Side-chain swaps in a minibinder against a cyanobacterial TetR family regulator

A binder for this site must fit a largely helical surface on which acidic and basic side chains lie among tyrosines and glycines, so it has to cover nonpolar patches while accommodating charges of both signs. The target is a TetR family transcriptional regulator from Cyanophyceae, and the binder has 63 residues. All structures and binding outcomes here come from computation, not experiment.

Target sequence: MARHKEFDRKEALEKAMETFWCYGYEGTSIQVLVKNMGINRGSLYDTFGDKRALFQAAIAHYDQTVVKDAIARLEAPNASKSAIIDHFYTLIDRAVTDVQRRGCLITNTAVELCPHDPDTATRIATNLKRIERAFYQALVRAKEKGELSDKHDLNALANFLTCTLQGLRVTSKVNPDREVLRSIAQVALSVLD

Starting binder sequence: VEEYISESDRENLRRFEENRERYANGLYSDEEAIDDVIMEIYVLAKAILRREGLPLSLLDPFF

The two are predicted to dock like this:
């Protein structure tokens, strides 16, 4: 073939994201990326740059698609206590049905790279802050509706919920047992009482 | 040859130079460093073809 084939940039990026999600940054070679993305090395370089630049694009894509969709109901203008509860159980249902046990790309990256890669740590901190803000705003609405007592520190609760959710995502990679994950969520969500 | 390197390729060359610092500090694998060398060769090959007025598609079998 005399020239590079045309390709869909978004579809290639989605394939890269899926690959990094399954194998992590260090576990993903350029050869695996080229194969899974369905493009050649030159096209990967010309479009995305190096492996690190591609990974940063994949994290951003995950945030703009997977995370956005996952927190959409939590971010809704009238979302309150039930939206927080539903968010936890919806993620448990998704985790239990994920045959690849991928967990969360953001959490996985935090564990793999953040201690040793300051630029990645900054991006991951930003992504986690977005999730924390979604919880915080839903808690504010829950308080305005009288669904929470006045005793709660809403910022501390948002941090706790974010932390617990990451723990559930990690636990689901080890043991995707619906009853165990739901029991953990029940205990965690009782703080909202 | 350098004058035929595109601006976007110059940005990528700067990134590869930054990666050498990561490699020196043990934060960049041998495989990643080899991949960067391959990409630098690709950048230079494109610049040579531009200088000679030859189609970039000549690189397709190699990259």
């Amino acid at each position: 073939m005399a020239r590079h084939k045309e390709f869909d940039r978004k579809e290639a990026l989605e394939k890269a994201m899926e690959t990094f999600w399954c194998y992590g940054y260090e576990g993903t070679s350029i050869q695996v990326l080229v194969k899974n993305m369905g493009i050649n090395r030159g096209s990967l370089y010309d479009t995305f740059g190096d492996k690190r630049a591609l990974f940063q694009a994949a994290i951003a894509h995950y945030d703009q698609t997977v995370v956005k969709d996952a927190i959409a109901r939590l971010e809704a203008p009238n979302a309150s206590k039930s939206a927080i509860i539903d968010h936890f159980y919806t993620l448990i249902d998704r985790a239990v049905t994920d045959v690849q046990r991928r967990g969360c790309l953001i959490t996985n990256t935090a564990v793999e790279l953040c201690p040793h890669d300051p630029d990645t740590a900054t991006r991951i901190a930003t992504n986690l802050k977005r999730i924390e803000r979604a919880f915080y705003q839903a808690l504010v609405r829950a308080k305005e509706k009288g669904e929470l007592s006045d005793k709660h520190d809403l910022n501390a609760l948002a941090n706790f919920l974010t932390c617990t959710l990451q723990g559930l995502r990690v636990t689901s990679k080890v043991n995707p047992d619906r009853e165990v994950l739901r029991s953990i969520a029940q205990v965690a969500l009782s703080v909202l009482d | 040859v350098e004058e035929y390197i595109s601006e976007s390729d110059r940005e990528n060359l700067r990134r590869f130079e930054e990666n050498r610092e990561r490699y020196a500090n043990g934060l960049y694998s041998d495989e990643e460093a080899i991949d960067d060398v391959i990409m630098e060769i690709y950048v230079l090959a494109k610049a040579i073809l531009r200088r000679e007025g030859l189609p970039l598609s000549l690189l397709d079998p190699f990259f």

Each variant is built on and compared with the current lead, initially the starting design. Swaps always refer to the binder.

(1) E31D ranks about the same as the starting design. Binder E31, in helix 2, only grazes target S29, and the shorter aspartate keeps the charge but makes no lasting contact. The swap is not retained.

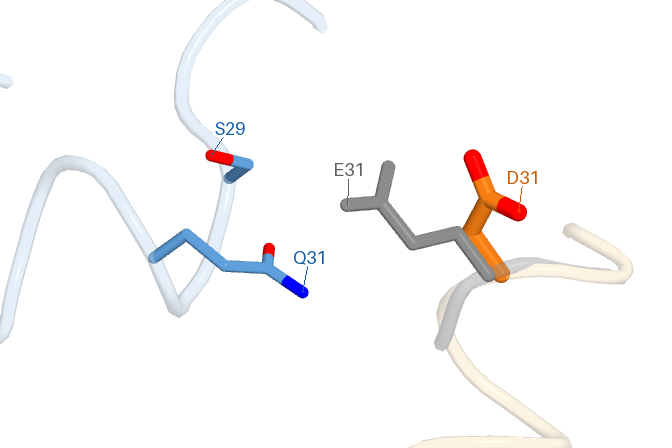
E31D near target S29 and Q31, with the old side chain in gray, the new one in orange and target residues in blue. Each close-up shows one of several predicted models, with close polar atoms joined by dashes; the description keeps to bonds found in a majority of the models.

(2) M39Y leaves predicted stability essentially unchanged and is set aside. In helix 2, methionine rests against target Y45; tyrosine keeps that contact, hydrogen-bonds to the Y45 backbone and reaches target G49 and D50. Other gains, including a salt bridge from binder E32 to target R52, may be offset by lost packing at binder R15, F16 and R22.

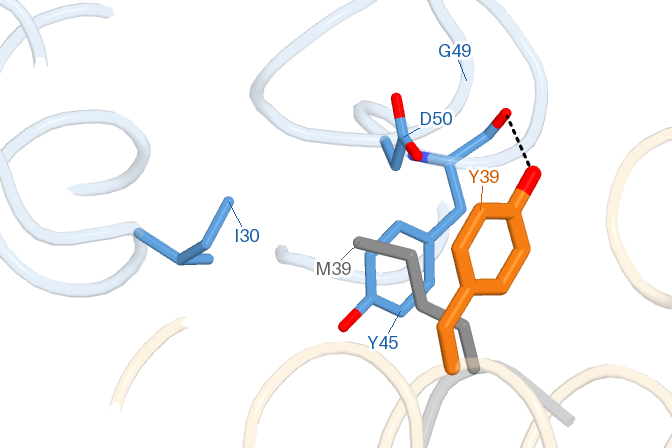
M39Y with target I30, Y45, G49 and D50.

(3) R22N makes no appreciable difference to the ranking and is not kept. The helix 1 arginine lies against target R52 despite their shared positive charge, whereas asparagine has no steady partner. Reduced repulsion and lost packing plausibly cancel.

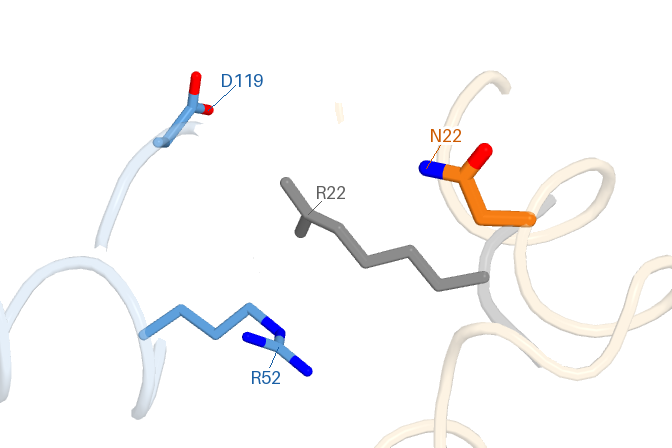
R22N with target R52 and D119.

(4) With D60Q, expected affinity stays about level, and the current lead stands. The helix 3 aspartate brushes target R3 and H4, and glutamine brushes target N40 instead, so both remain at the margin of the interface.

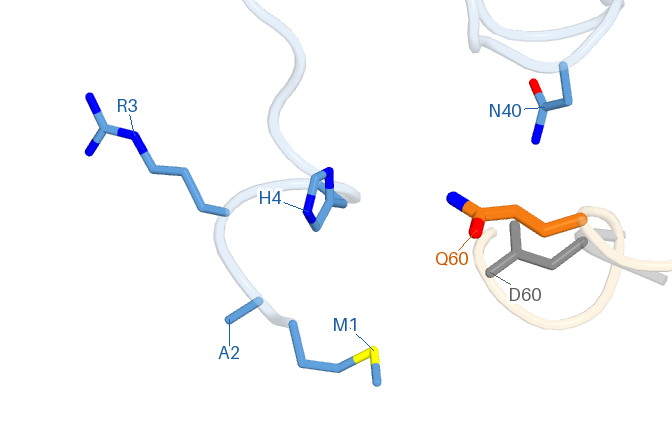
D60Q with target M1, A2, R3, H4 and N40.

(5) Y42K is predicted to destabilize the complex severely and is rejected. From helix 2, the tyrosine lies across target G42, Y45 and D46 and hydrogen-bonds to D46. Lysine could in principle pair with that carboxylate, but it cannot be placed reliably in the model. A flexible cation appears to be a poor substitute for the phenol ring.

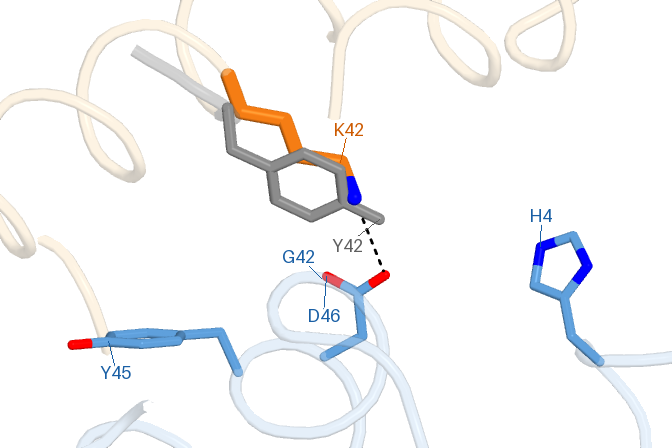
Y42K with target H4, G42, Y45 and D46.

(6) D36Q ranks on a par with the current lead and is not adopted. It removes a helix 2 negative charge close to target D50, and the glutamine finds no stable contact. Binder N12 and F63 gain hydrogen bonds to the target backbone and binder L27 meets target H116, but binder F16 and R22 lose packing.

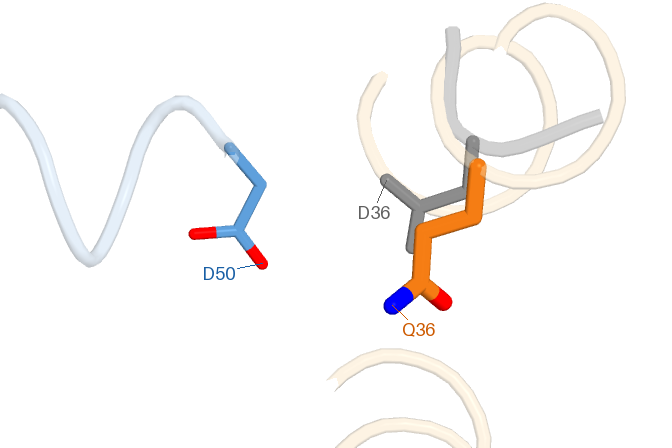
D36Q with target D50.

(7) D60N has little predicted effect on stability and is also left behind. The faint contacts with target R3 and H4 become equally faint ones with H4 and N40, while binder N12 gains a hydrogen bond to the target Y45 backbone. Both amide swaps suggest that this charge matters little in the current lead.

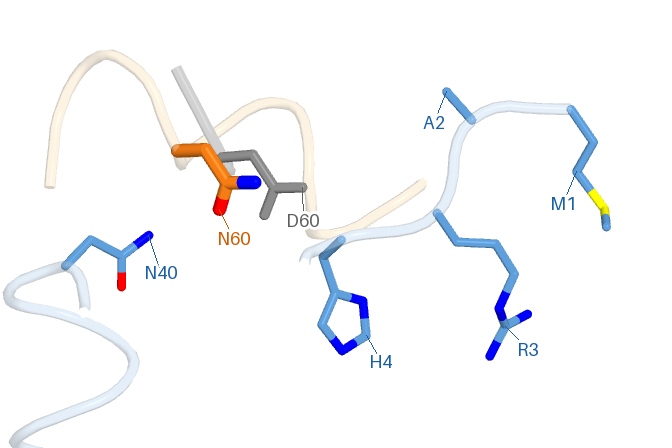
D60N with target M1, A2, R3, H4 and N40.

(8) Y42F is expected to reduce affinity sharply and is discarded. Phenylalanine retains the ring but lacks the hydroxyl with which tyrosine can hydrogen-bond to target D46, and its modelled position is uncertain. Together with Y42K, this suggests that the site needs ring and hydroxyl together.

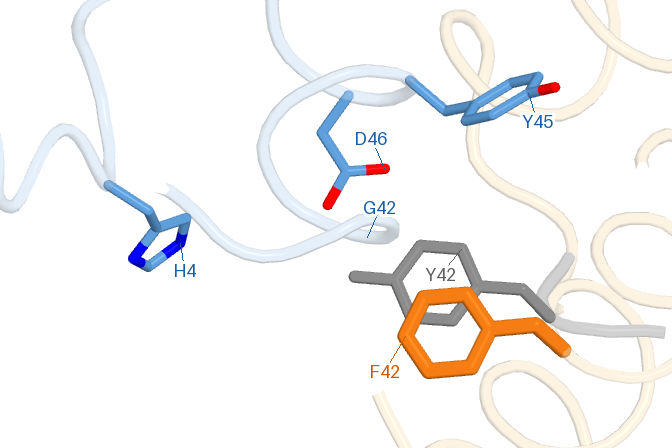
Y42F with target H4, G42, Y45 and D46.

(9) F63W ranks worse, so phenylalanine stays. This C-terminal loop residue makes a backbone-to-backbone hydrogen bond with target R41, and no dependable arrangement emerges for tryptophan. The bulkier indole may disturb the main chain's approach, though the contacts do not establish this.

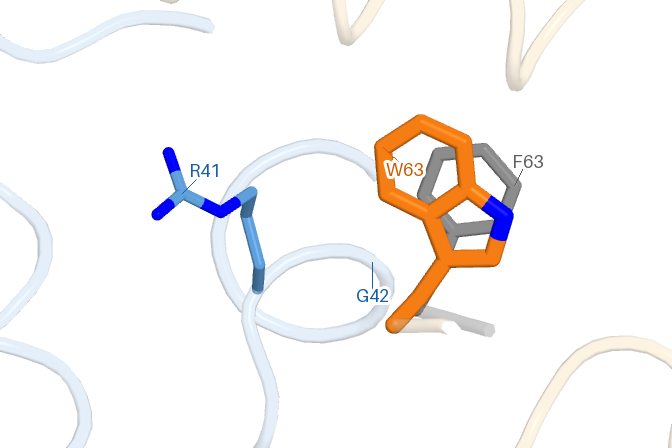
F63W with target R41 and G42.

(10) D35H brings a large predicted destabilization and is dropped. The helix 2 aspartate sits against target I30 and forms a salt bridge with target R41, whereas histidine yields no trustworthy geometry. A larger, mostly neutral imidazole probably cannot replace that ion pair.

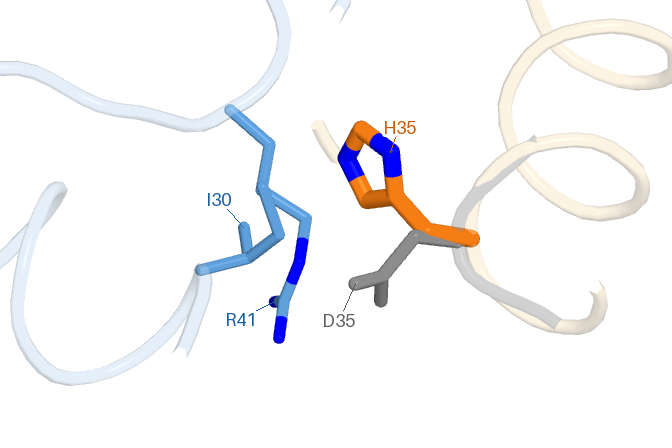
D35H with target I30 and R41.

(11) V1M ranks better and becomes the current lead. Neither residue engages the target steadily from the N-terminal loop. Elsewhere, binder N12 gains a hydrogen bond to the target Y45 backbone, and the binder F63 backbone gains one to that of target G42. Both bonds also appear with D36Q, which brings no benefit, so the contacts leave this improvement unexplained.

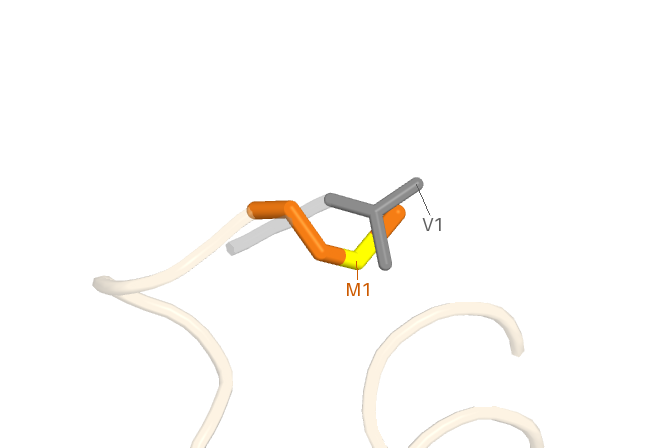
V1M, with no target residue near enough to be drawn.

(12) S8Q is expected to enhance affinity and is carried forward. In helix 1, serine scarcely reaches target D46, while glutamine settles against it. The longer side chain likely fills a gap, with a neutral amide that suits an acidic neighbor.

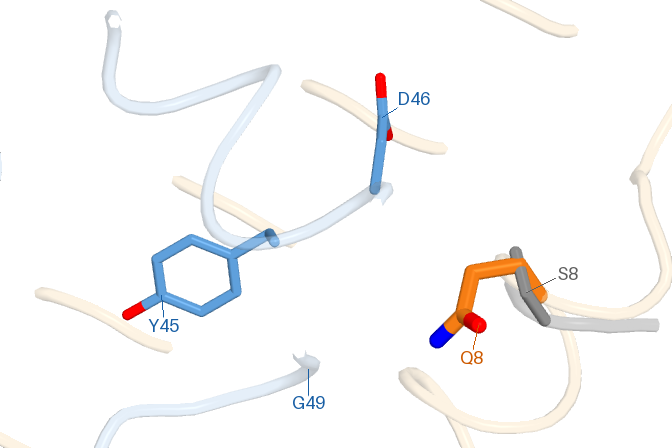
S8Q with target Y45, D46 and G49.

(13) Y28I/E40L is predicted to stabilize the complex, and both swaps join the current lead. Isoleucine gives up the loop tyrosine's glancing contacts with target D50 and R52, and position 40 in helix 2 has no steady contact before or after. Elsewhere, binder R15 gains a salt bridge with target D50, binder D35 a hydrogen bond from its backbone to target Y45, and binder I38 packing against target R41. Binder F16 and M39 lose packing against target Y45 and R41, respectively. The benefit seems indirect and cannot be assigned to either swap.

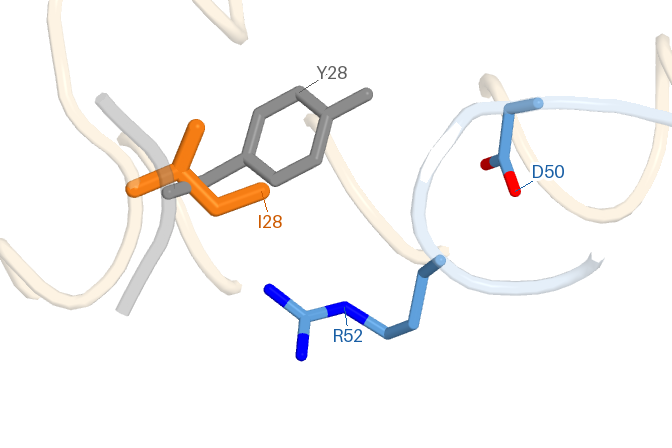
Y28I with target D50 and R52.

(14) N12Q/M39F ranks far worse, and neither swap is kept. In helix 1, asparagine hydrogen-bonds to the target Y45 backbone; the longer glutamine instead bonds to the backbone of target D50 and leans on G49. Phenylalanine preserves methionine's contacts with target Y45 and D50, while binder Q8 and R15 lose packing. A displaced helix 1 could be responsible, but this variant does not separate the two swaps.

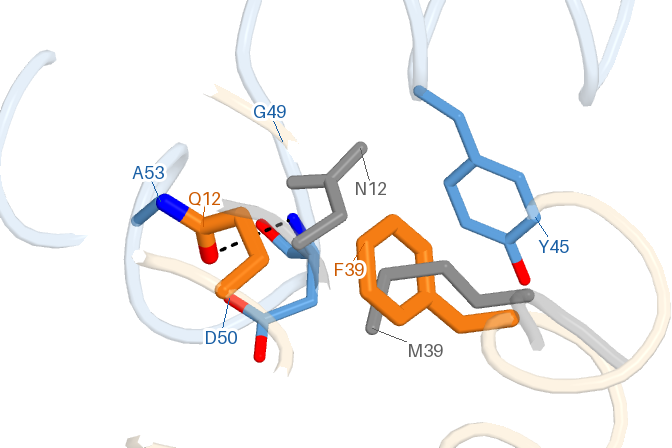
N12Q/M39F with target Y45, G49, D50 and A53.

(15) R22H/K46H is expected to reduce affinity greatly and is rejected. Binder H22 loses the arginine's contact with target R52. In helix 2, the salt bridge from binder K46 to target D46 dwindles to a marginal contact, although binder F63 gains packing against target R41 and Y45. Since R22N is tolerated, the lost salt bridge is the likelier cause, but K46H is not tested alone.

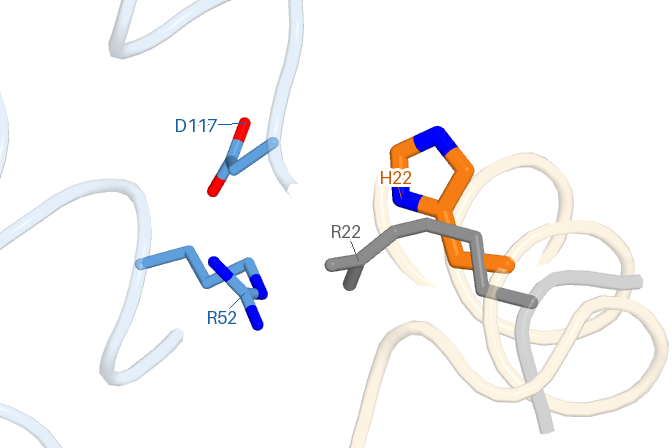
R22H with target R52 and D117.

(16) D36S is predicted to stabilize the complex and enters the current lead. Serine removes the negative charge near target D50 without making a steady contact of its own. Relief of repulsion is an incomplete explanation, because D36Q also removes that charge. Serine's smaller size, or the swaps adopted in between, may account for the difference.

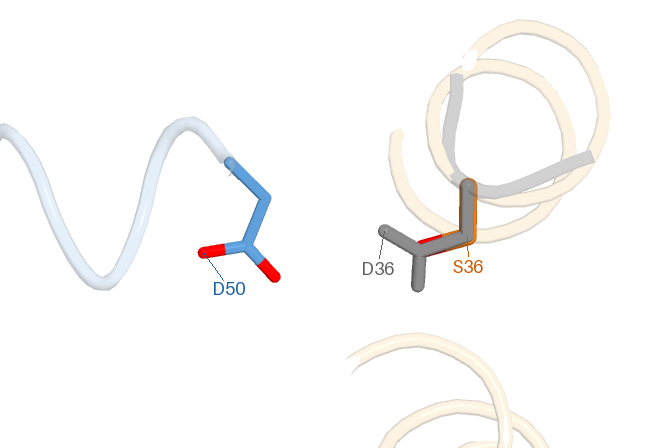
D36S with target D50.

(17) The ranking holds roughly steady with I41E, which is not retained. Neither side chain at this helix 2 position maintains contact with the target, and a new hydrogen bond from binder Y42 to target R3 brings no evident advantage.

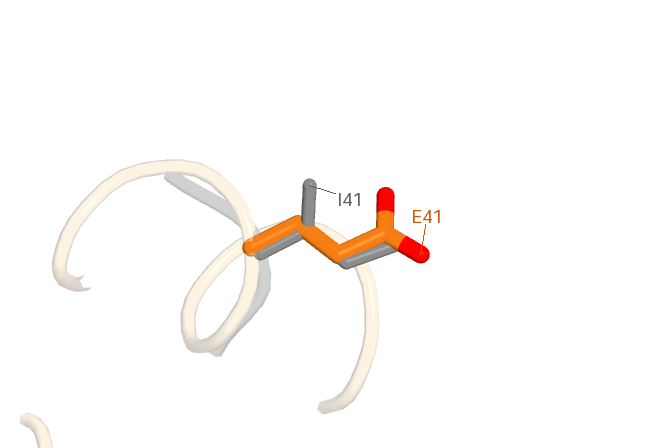
I41E, with no target residue near enough to be drawn.

(18) N12E ranks far worse, and asparagine remains. Like glutamine in variant 14, glutamate trades the hydrogen bond to the target Y45 backbone for one to the D50 backbone and rests on target G49. It also brings a negative charge close to D50. Binder Q8, M39 and Y42 gain contacts, but binder F63 loses its bond to target G42. Excess length plausibly harms both variants, with repulsion an added burden here.

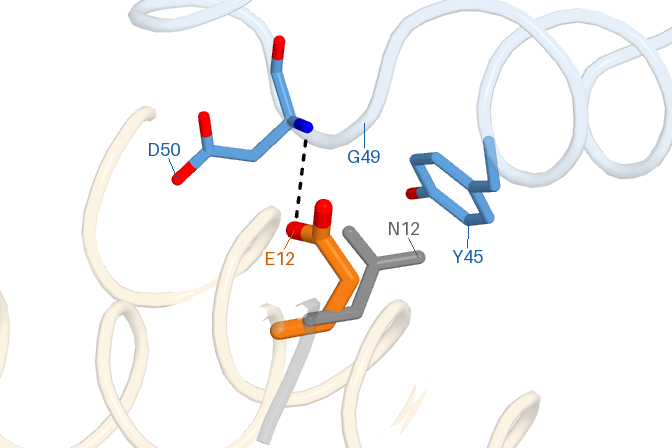
N12E with target Y45, G49 and D50.

The best design is variant 16, which carries V1M/S8Q/Y28I/D36S/E40L. It ranks far better than the start, and its interface is predicted with confidence.

Final binder sequence: MEEYISEQDRENLRRFEENRERYANGLISDEEAIDSVIMLIYVLAKAILRREGLPLSLLDPFF

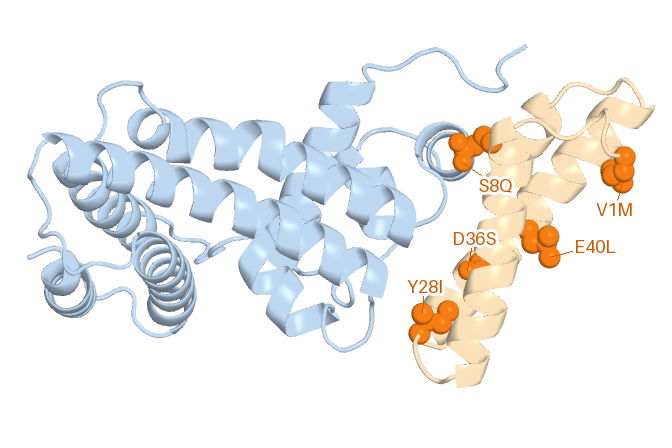
The final complex, with the target in pale blue, the binder in pale orange and side chains that differ from the start as orange spheres.

The predictions favor a binder whose helix 2 complements the target from R41 to D46: aspartate at binder position 35 for target R41, tyrosine at 42 to cover target G42 and Y45 and bond to D46, and probably lysine at 46 for the same carboxylate. Binder I38 and M39 add packing, with tyrosine tolerated at 39. On helix 1, they favor glutamine at 8 to reach target D46 and a short, neutral asparagine at 12 for the target Y45 backbone. Serine is preferred at binder position 36, near target D50, and phenylalanine at 63, whose backbone pairs with target R41 and G42. V1M and the Y28I/E40L pair are favored without direct contacts. The changes to avoid are removing the hydroxyl or ring at binder position 42, breaking either helix 2 salt bridge, placing a longer acidic residue at 12, and enlarging 63 to tryptophan.